Scientist: The target is a superinfection exclusion protein: MKLRVWHIPQVPMKPFIVEVGSVEEGVRMMDALADYDAFQYDNNIKPDYCNANGLQMFDESLTDQDLEDMELDDRWIDWYSECQCYDDPREYLESLKEETTAA

The starting binder is an antibody Fv: VH: QVQLVQSGAEVKKPGSSVKVSCKASGYGLRRSVIHWVRQAPGQGLEWMGEIFIMQDRTDYNQRFKGRVTITADESTSTAYMELSSLRSEDTAVYYCARENLLQGGRISIWGQGTLVTVSS VL: DIVMTQTPLSLSVTPGQPASISCRSSQSLVNSLGDNLLHWYLQKPGQSPQLLIYEASKRASGVPDRFSGSGSGTDFTLKISRVEAEDVGVYYCMQSLQKPLTFGQGTKLEIK

A model of the two together, with the target as the first chain:
């Protein structure tokens, strides 16, 4: 499954995109990019920021009609877990720790 | 199909308030900025303000001097705009409109509009 | 506030003929990434506004290719290569670079 992070350092603008190899890597990347915005602001490198980010997965099965119906520019959709139980990557990673502990 | 459906027309007296709802269907509000725009009869479009849903952050047009309050409820996929201290000049069609964050300021989905009539 | 000025405010066009609408902003609409945050909307009689062109020159989904946008910085143009009866309505330019978001006065297009 292809994964990527999108990060907007100042809403509104086109996102900065980083491909990642795992959900864990995606979360670390999202946190680092957000922390870097704060660092730049705190050190007078930029005058303000209003950031947002998220994790996406690539869905090759979407048709051009699907993209139009969903108002998408491409086949990158919001990430959700394989069981579709989680749509928050951080909540998903926490659930894996709980499974390991309980077992 | 992504849609925004607004509450029905209202008739209000001067000095009262109106609260217009805007419900998203076919798509949640999570990655949305919901804008509110009004149009007085025979006039152009006037931006009132917005709510950035993910951060629960609002920005308002200062022309309204604190009379506008914009809120959202993600659990019902509904945004709200409340305009207080109504005047006859506030008679207009009120639109909600959606910007997808990943599309960089593109406002592509509009509600059907809500006519608010303020008469003494 | 960024002032958006449209010309003409009204035009009457024979079907099949071209039309051109100008929009000028009081300051540059280019963001830090080099995008022109200028958009064109059509409001057909009795309808909500619909997006035609975003970022000065990109057509929205489902918009016919007879609509094109051009310009950068402070001067922008919407062109319709062959006006059809369904193109009747009011055309607005809008800037999304700075808050408050501001619209042009509108250009009413009629068929003669």
């Amino acid at each position: 499954m292809k994964l990527r992070v999108w990060h907007i350092p100042q809403v509104p603008m086109k996102p900065f995109i980083v491909e990642v190899g795992s959900v864990e890597e995606g979360v670390r990347m999202m946190d680092a990019l957000a922390d870097y915005d704060a660092f730049q602001y705190d050190n007078n490198i930029k005058p303000d920021y209003c950031n947002a980010n998220g994790l996406q997965m690539f869905d090759e099965s979407l048709t051009d009609q699907d993209l139009e119906d969903m108002e998408l520019d491409d086949r990158w959709i919001d990430w959700y877990s394989e069981c579709q139980c989680y749509d928050d990557p951080r909540e998903y990673l926490e659930s894996l720790k709980e499974e390991t502990t309980a077992a | 199909q992504v849609q925004l459906v607004q509450s029905g027309a209202e008739v209000k007296k001067p000095g009262s308030s109106v609260k217009v709802s805007c419900k998203a269907s076919g798509y949640g509000l999570r990655r949305s900025v919901i804008h509110w725009v009004r149009q007085a009869p025979g006039q152009g479009l006037e931006w009132m303000g917005e709510i950035f849903i993910m951060q629960d952050r609002t920005d308002y047009n200062q022309r309204f001097k604190g009379r506008v309050t914009i809120t959202a409820d993600e659990s019902t996929s509904t945004a709200y705009m409340e305009l207080s201290s109504l005047r006859s000049e506030d008679t207009a069609v009120y639109y909600c409109a959606r910007e997808n964050l990943l599309q960089g300021g593109r406002i592509s989905i509009w509600g059907q509009g809500t006519l608010v009539t303020v008469s003494s | 506030d960024i002032v958006m000025t449209q010309t003409p405010l009204s035009l009457s066009v024979t079907p099949g003929q071209p039309a051109s609408i100008s929009c000028r902003s009081s300051q540059s609409l280019v963001n830090s990434l080099g995008d022109n945050l200028l958009h064109w909307y059509l409001q057909k009689p009795g309808q909500s506004p619909q997006l035609l062109i975003y970022e000065a020159s990109k057509r929205a989904s489902g918009v016919p290719d007879r609509f094109s946008g051009s310009g950068s910085g402070t001067d922008f143009t919407l062109k319709i290569s062959r006006v059809e009866a369904e193109d009747v309505g009011v055309y607005y330019c809008m800037q999304s670079l700075q808050k408050p978001l501001t619209f042009g006065q509108g250009t009413k297009l009629e068929i003669k």

Where do they meet?

Colleague: The heavy-chain loops cover target W6, I8, V11, C50 and A52 and reach the acidic E71, D73 and D78. The light chain faces M13 and K14. Binder residues carry H: or L: for heavy or light, numbered sequentially along each chain; target residues have no prefix. All structures and binding effects here are computed, not measured.

Scientist: The first step pairs H:R57Y with L:S32W. The arginine rests against C50, and the serine grazes M13. Does the pair favour binding or disfavour it?

Colleague: Disfavours it, in the prediction, so we keep the start. Tyrosine still meets C50 and tryptophan lies against M13, but H:M54 loses W6. The added bulk may shift the fit, though either mutation could be responsible.

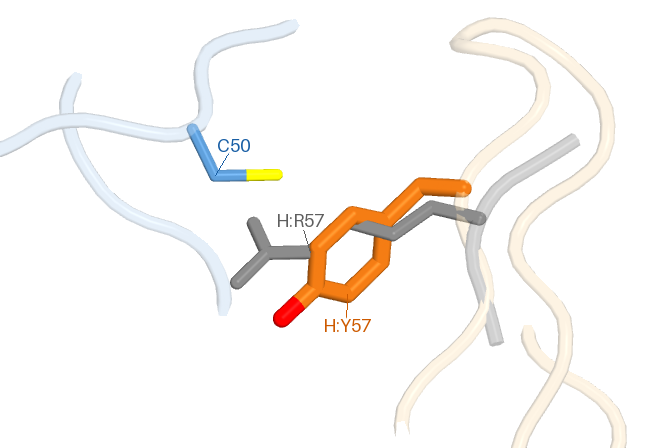
H:R57Y beside C50, with the old side chain gray, the new one orange and target residues blue. In every panel, a dashed line is a polar contact in that particular model; some don't hold up in repeat predictions, and the text doesn't count them.

Scientist: H:R106 forms a salt bridge with D73, and L:D35 another with K14. Would H:R106L with L:D35G be a step backward?

Colleague: Yes, predicted binding worsens sharply. The complex cannot be placed reliably, so new contacts are unknown. Removing both charge pairs is the likely cost.

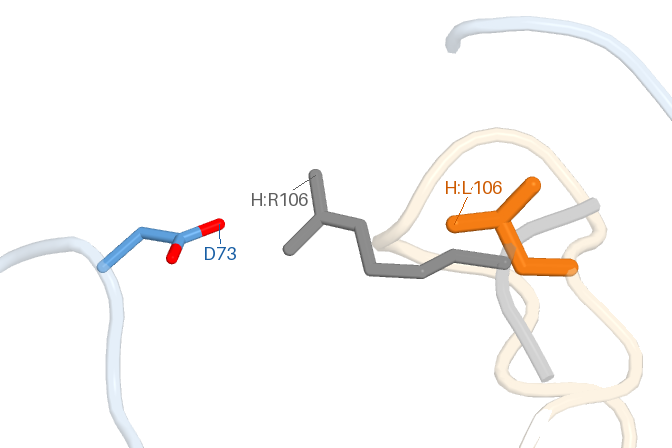
H:R106L with target D73.

Scientist: H:G104, in CDR-H3, only brushes P12 and M13. Should H:G104P be avoided?

Colleague: No, it boosts predicted binding and gives us a new working design. Proline nestles against P12, M13 and K14. Elsewhere H:F52 gains P12 and H:Q55 gains V11 and C50, while some other packing is lost. The ring probably fills space and stiffens the loop.

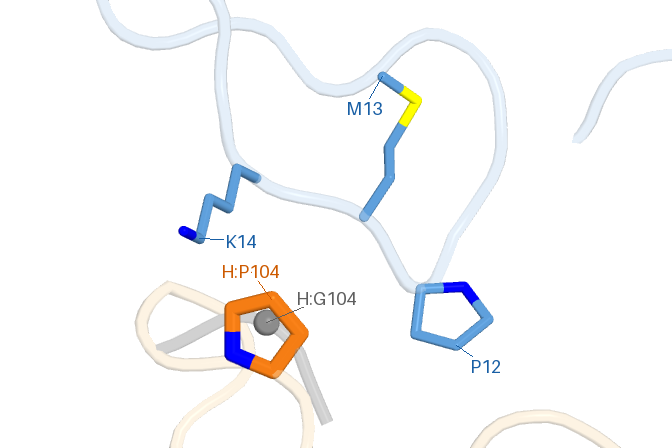
H:G104P with target P12, M13 and K14.

Scientist: Back to the arginine that pairs with D73. Does H:R106K give better affinity than the working design has?

Colleague: No, poorer predicted affinity, so arginine stays. Lysine keeps the salt bridge, but H:Q103 loses its hydrogen bond to the E71 backbone. Charge alone seems insufficient; arginine's reach and broad tip may matter.

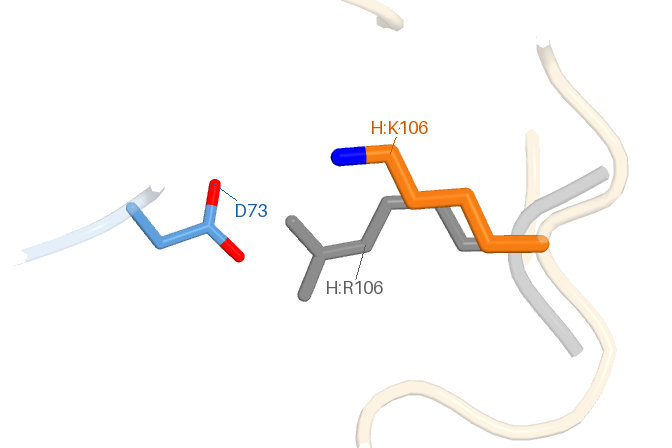
H:R106K with target D73.

Scientist: H:Q103 hydrogen-bonds to D73 and the E71 backbone. Is binding enhanced by H:Q103N?

Colleague: No, it is computed to be essentially unaltered, and we keep glutamine. The shorter asparagine hardly reaches either residue, suggesting those bonds contribute little overall.

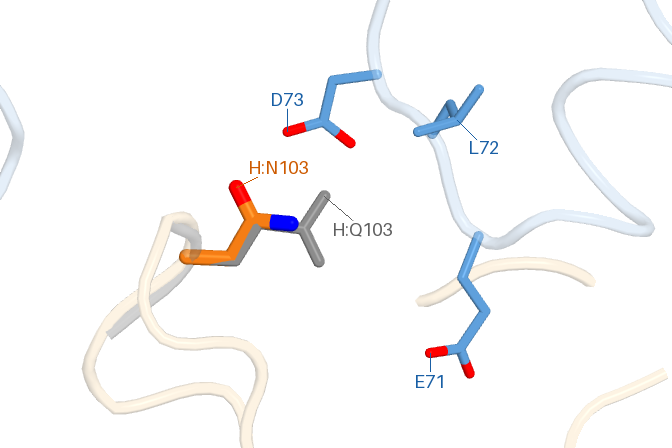
H:Q103N with target E71, L72 and D73.

Scientist: H:L101 sits against I8 and V11. Does H:L101Y favour binding or disfavour it?

Colleague: It strongly disfavours modelled binding, so leucine remains. Tyrosine meets W6 instead. H:M54 also gains W6, but H:R31 loses it, and H:F52 and H:Q55 lose P12 and V11 respectively. The larger, more polar ring probably fits this hydrophobic patch poorly and displaces its neighbours.

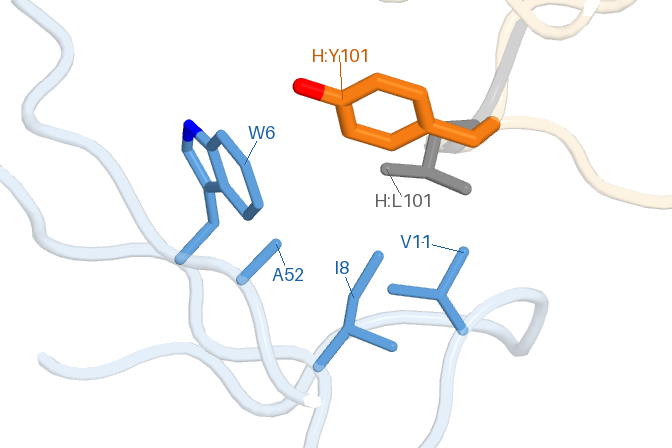
H:L101Y with target W6, I8, V11 and A52.

Scientist: L:D35R replaces the CDR-L1 aspartate paired with K14. Would that be a step backward?

Colleague: Yes, expected binding falls steeply, and the aspartate stays. No dependable bound arrangement emerges, but a positive side chain facing K14 plausibly turns attraction into repulsion.

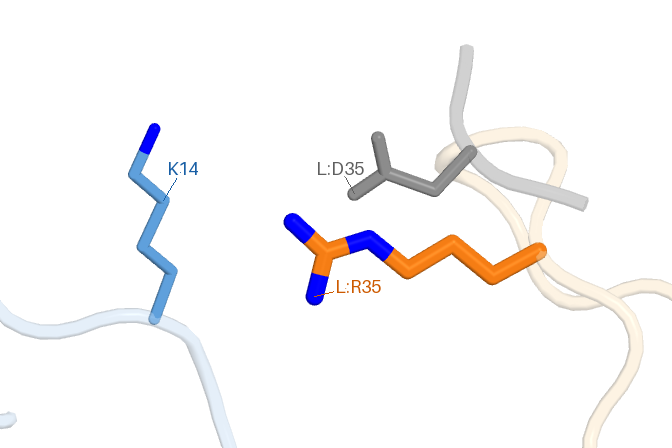
L:D35R with target K14.

Scientist: Neither L:L33 nor L:A60 has a consistent target contact in the working design. Should L:L33Q with L:A60Y be avoided?

Colleague: No, the pair improves predicted binding, and both are carried forward. Glutamine lies along M13 and K14, hydrogen-bonding to the K14 backbone. Tyrosine leans on E71 and hydrogen-bonds to it, while H:M54 and H:L101 gain W6. Combining packing with polar bonds probably helps, but the mutations' shares cannot be separated.

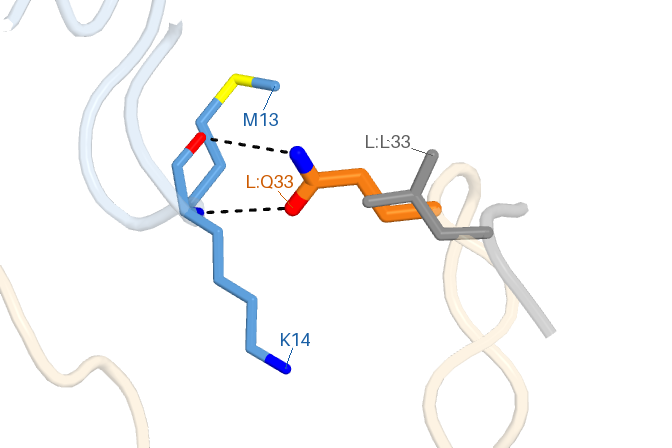
L:L33Q with target M13 and K14.

Scientist: H:F52 covers V11 and P12, while L:S32 has no lasting contact. Does H:F52I with L:S32I give better affinity than this new working design has?

Colleague: No, about equal computed affinity, so neither is adopted. H:I52 just skims V11, and L:I32 finds no steady partner. H:Q55 gains a hydrogen bond to the N51 backbone, perhaps offsetting the lost packing.

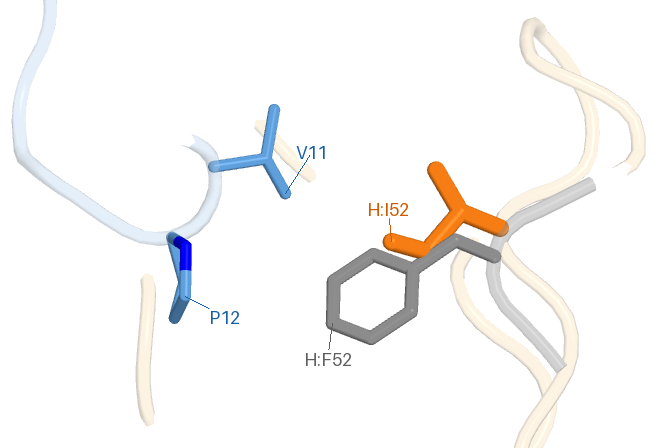
H:F52I with target V11 and P12.

Scientist: H:R57 now hydrogen-bonds to the V11 backbone, and L:Y60 holds E71. Is binding enhanced by H:R57K with L:Y60H?

Colleague: No, the prediction is essentially unaltered, and the working design stands. Lysine only grazes C50, and histidine only grazes E71. Both hydrogen bonds disappear, so the contacts don't explain the tolerance.

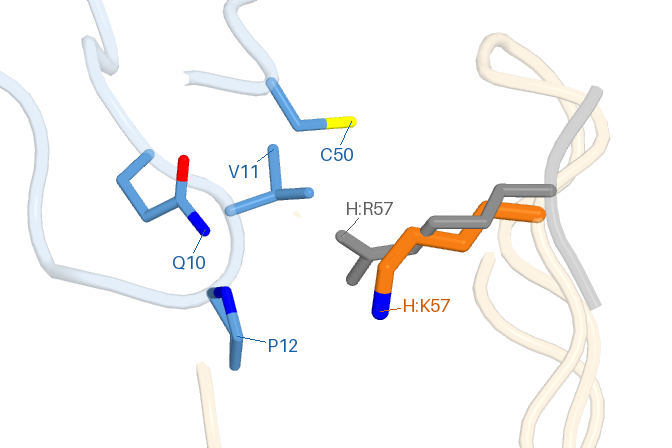
H:R57K with target Q10, V11, P12 and C50.

Scientist: In CDR-L2, L:K58 sits near the similarly charged K14, and L:S61 brushes E68. Does L:K58Y with L:S61N favour binding or disfavour it?

Colleague: Neither, it seems from the prediction, so both are left out. Tyrosine has no stable contact, and asparagine settles against E68. The repulsion between the lysines may be minor.

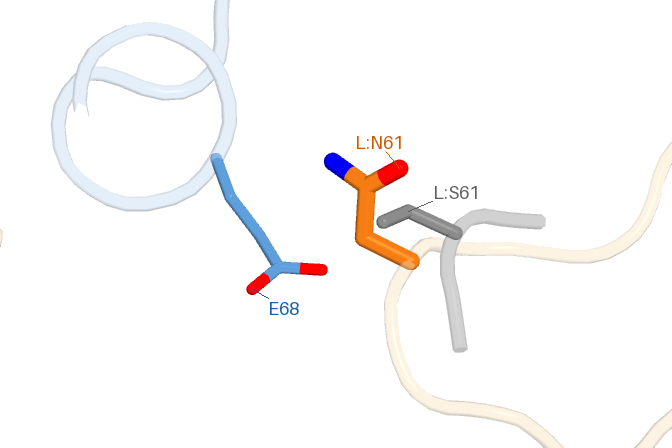
L:S61N with target E68.

Scientist: H:Y27 rests on M70, and H:R57 still bonds to the V11 backbone. Would H:Y27I with H:R57L be a step backward?

Colleague: No, in predicted binding it is more like standing still, and neither is kept. Isoleucine lets go of M70, while leucine meets C50. The lost contacts may be dispensable, or the new one may compensate.

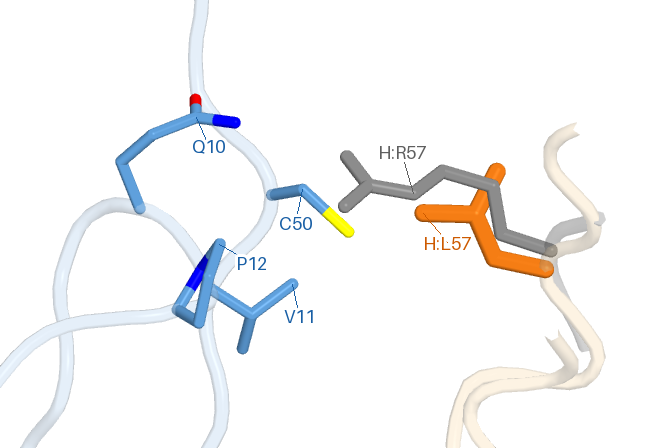
H:R57L with target Q10, V11, P12 and C50.

Scientist: L:Q33 engages M13 and K14, and L:Y60 engages E71. Should L:Q33E with L:Y60D be avoided?

Colleague: Yes, modelled binding drops heavily, so the pair is discarded. Glutamate scarcely meets M13 and K14, aspartate has no steady contact, and H:Q103 and H:S108 lose their hydrogen bonds to E71. An acid near E71 may repel that stretch of the target, although neither mutation is tested alone.

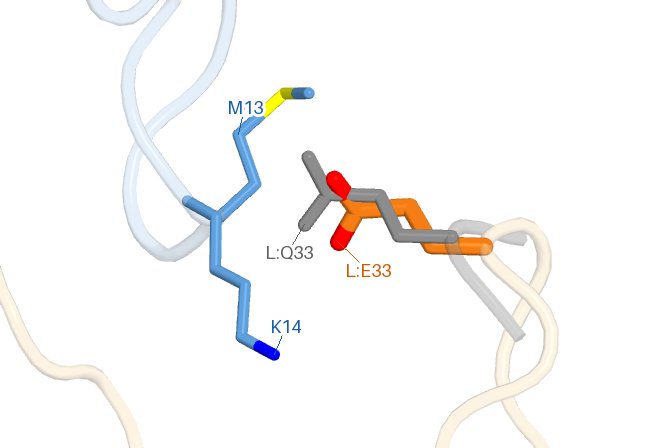
L:Q33E with target M13 and K14.

Scientist: H:L29 has no regular target contact, and H:Q55 lies against V11 and C50. Does H:L29F with H:Q55L give better affinity than the working design has?

Colleague: Yes, better predicted affinity, and both join it. H:L55 contacts V11, while H:F29 still lacks a steady partner. H:V2 gains E71 and H:Y27 gains L72 and I77, though H:F52 loses P12 and H:Q103 its bond to D73. Leucine may suit the nonpolar V11, and phenylalanine may reposition CDR-H1 from within; either could account for the gain.

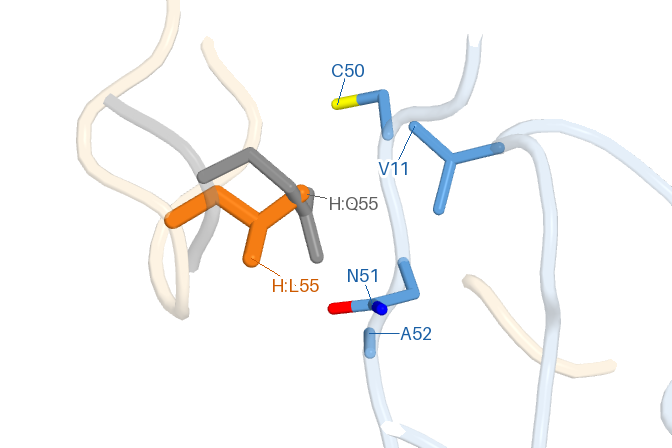
H:Q55L with target V11, C50, N51 and A52.

Scientist: H:R57 now rests on C50, and H:Q103 bonds to the E71 backbone. Is binding enhanced by H:R57M with H:Q103N?

Colleague: No, computed binding is essentially unaltered, so the working design holds. Methionine keeps the C50 contact, and asparagine again just skims E71 and D73. Both positions appear forgiving.

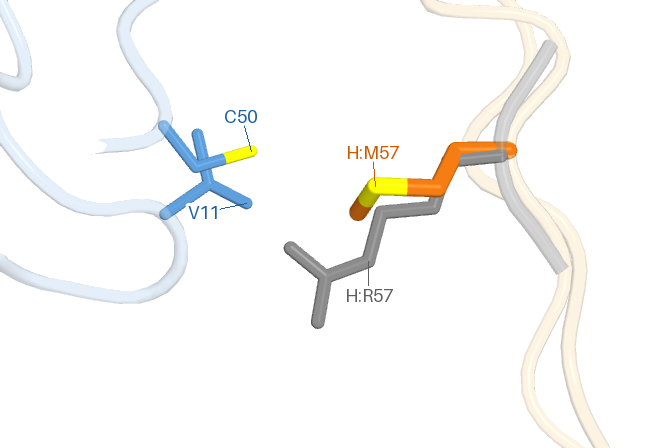
H:R57M with target V11 and C50.

Scientist: Which design comes out best overall?

Colleague: The one carrying H:L29F, H:Q55L, H:G104P, L:L33Q and L:A60Y. It is predicted to bind far better than the start, with a confidently modelled interface. Its sequence is: VH: QVQLVQSGAEVKKPGSSVKVSCKASGYGFRRSVIHWVRQAPGQGLEWMGEIFIMLDRTDYNQRFKGRVTITADESTSTAYMELSSLRSEDTAVYYCARENLLQPGRISIWGQGTLVTVSS VL: DIVMTQTPLSLSVTPGQPASISCRSSQSLVNSQGDNLLHWYLQKPGQSPQLLIYEASKRYSGVPDRFSGSGSGTDFTLKISRVEAEDVGVYYCMQSLQKPLTFGQGTKLEIK

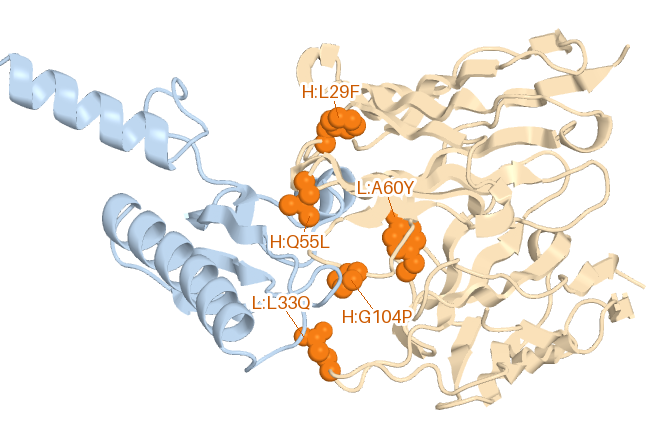
The final complex, with the target pale blue, the binder pale orange and side chains that differ from the start as orange spheres.

Scientist: So what does this target want from a binder?

Colleague: The predictions favour a closely fitted CDR-H3: leucine at H:101 against W6, I8 and V11, proline at H:104 against P12 through K14, and arginine at H:106 for D73. They also favour an acid at L:35 facing K14.

Around that core, they prefer uncharged hydrogen-bonding side chains, L:Q33 together with L:Y60, and hydrophobic ones, H:F29 together with H:L55. H:103 accepts asparagine, and H:57 accepts several nonaromatic residues in the combinations tried.

They argue against tyrosine at H:101, lysine at H:106, a positive charge at L:35, and removing the H:R106 and L:D35 salt bridges together. Paired aromatics at H:57 and L:32, and paired acids at L:33 and L:60, are also expected to weaken binding.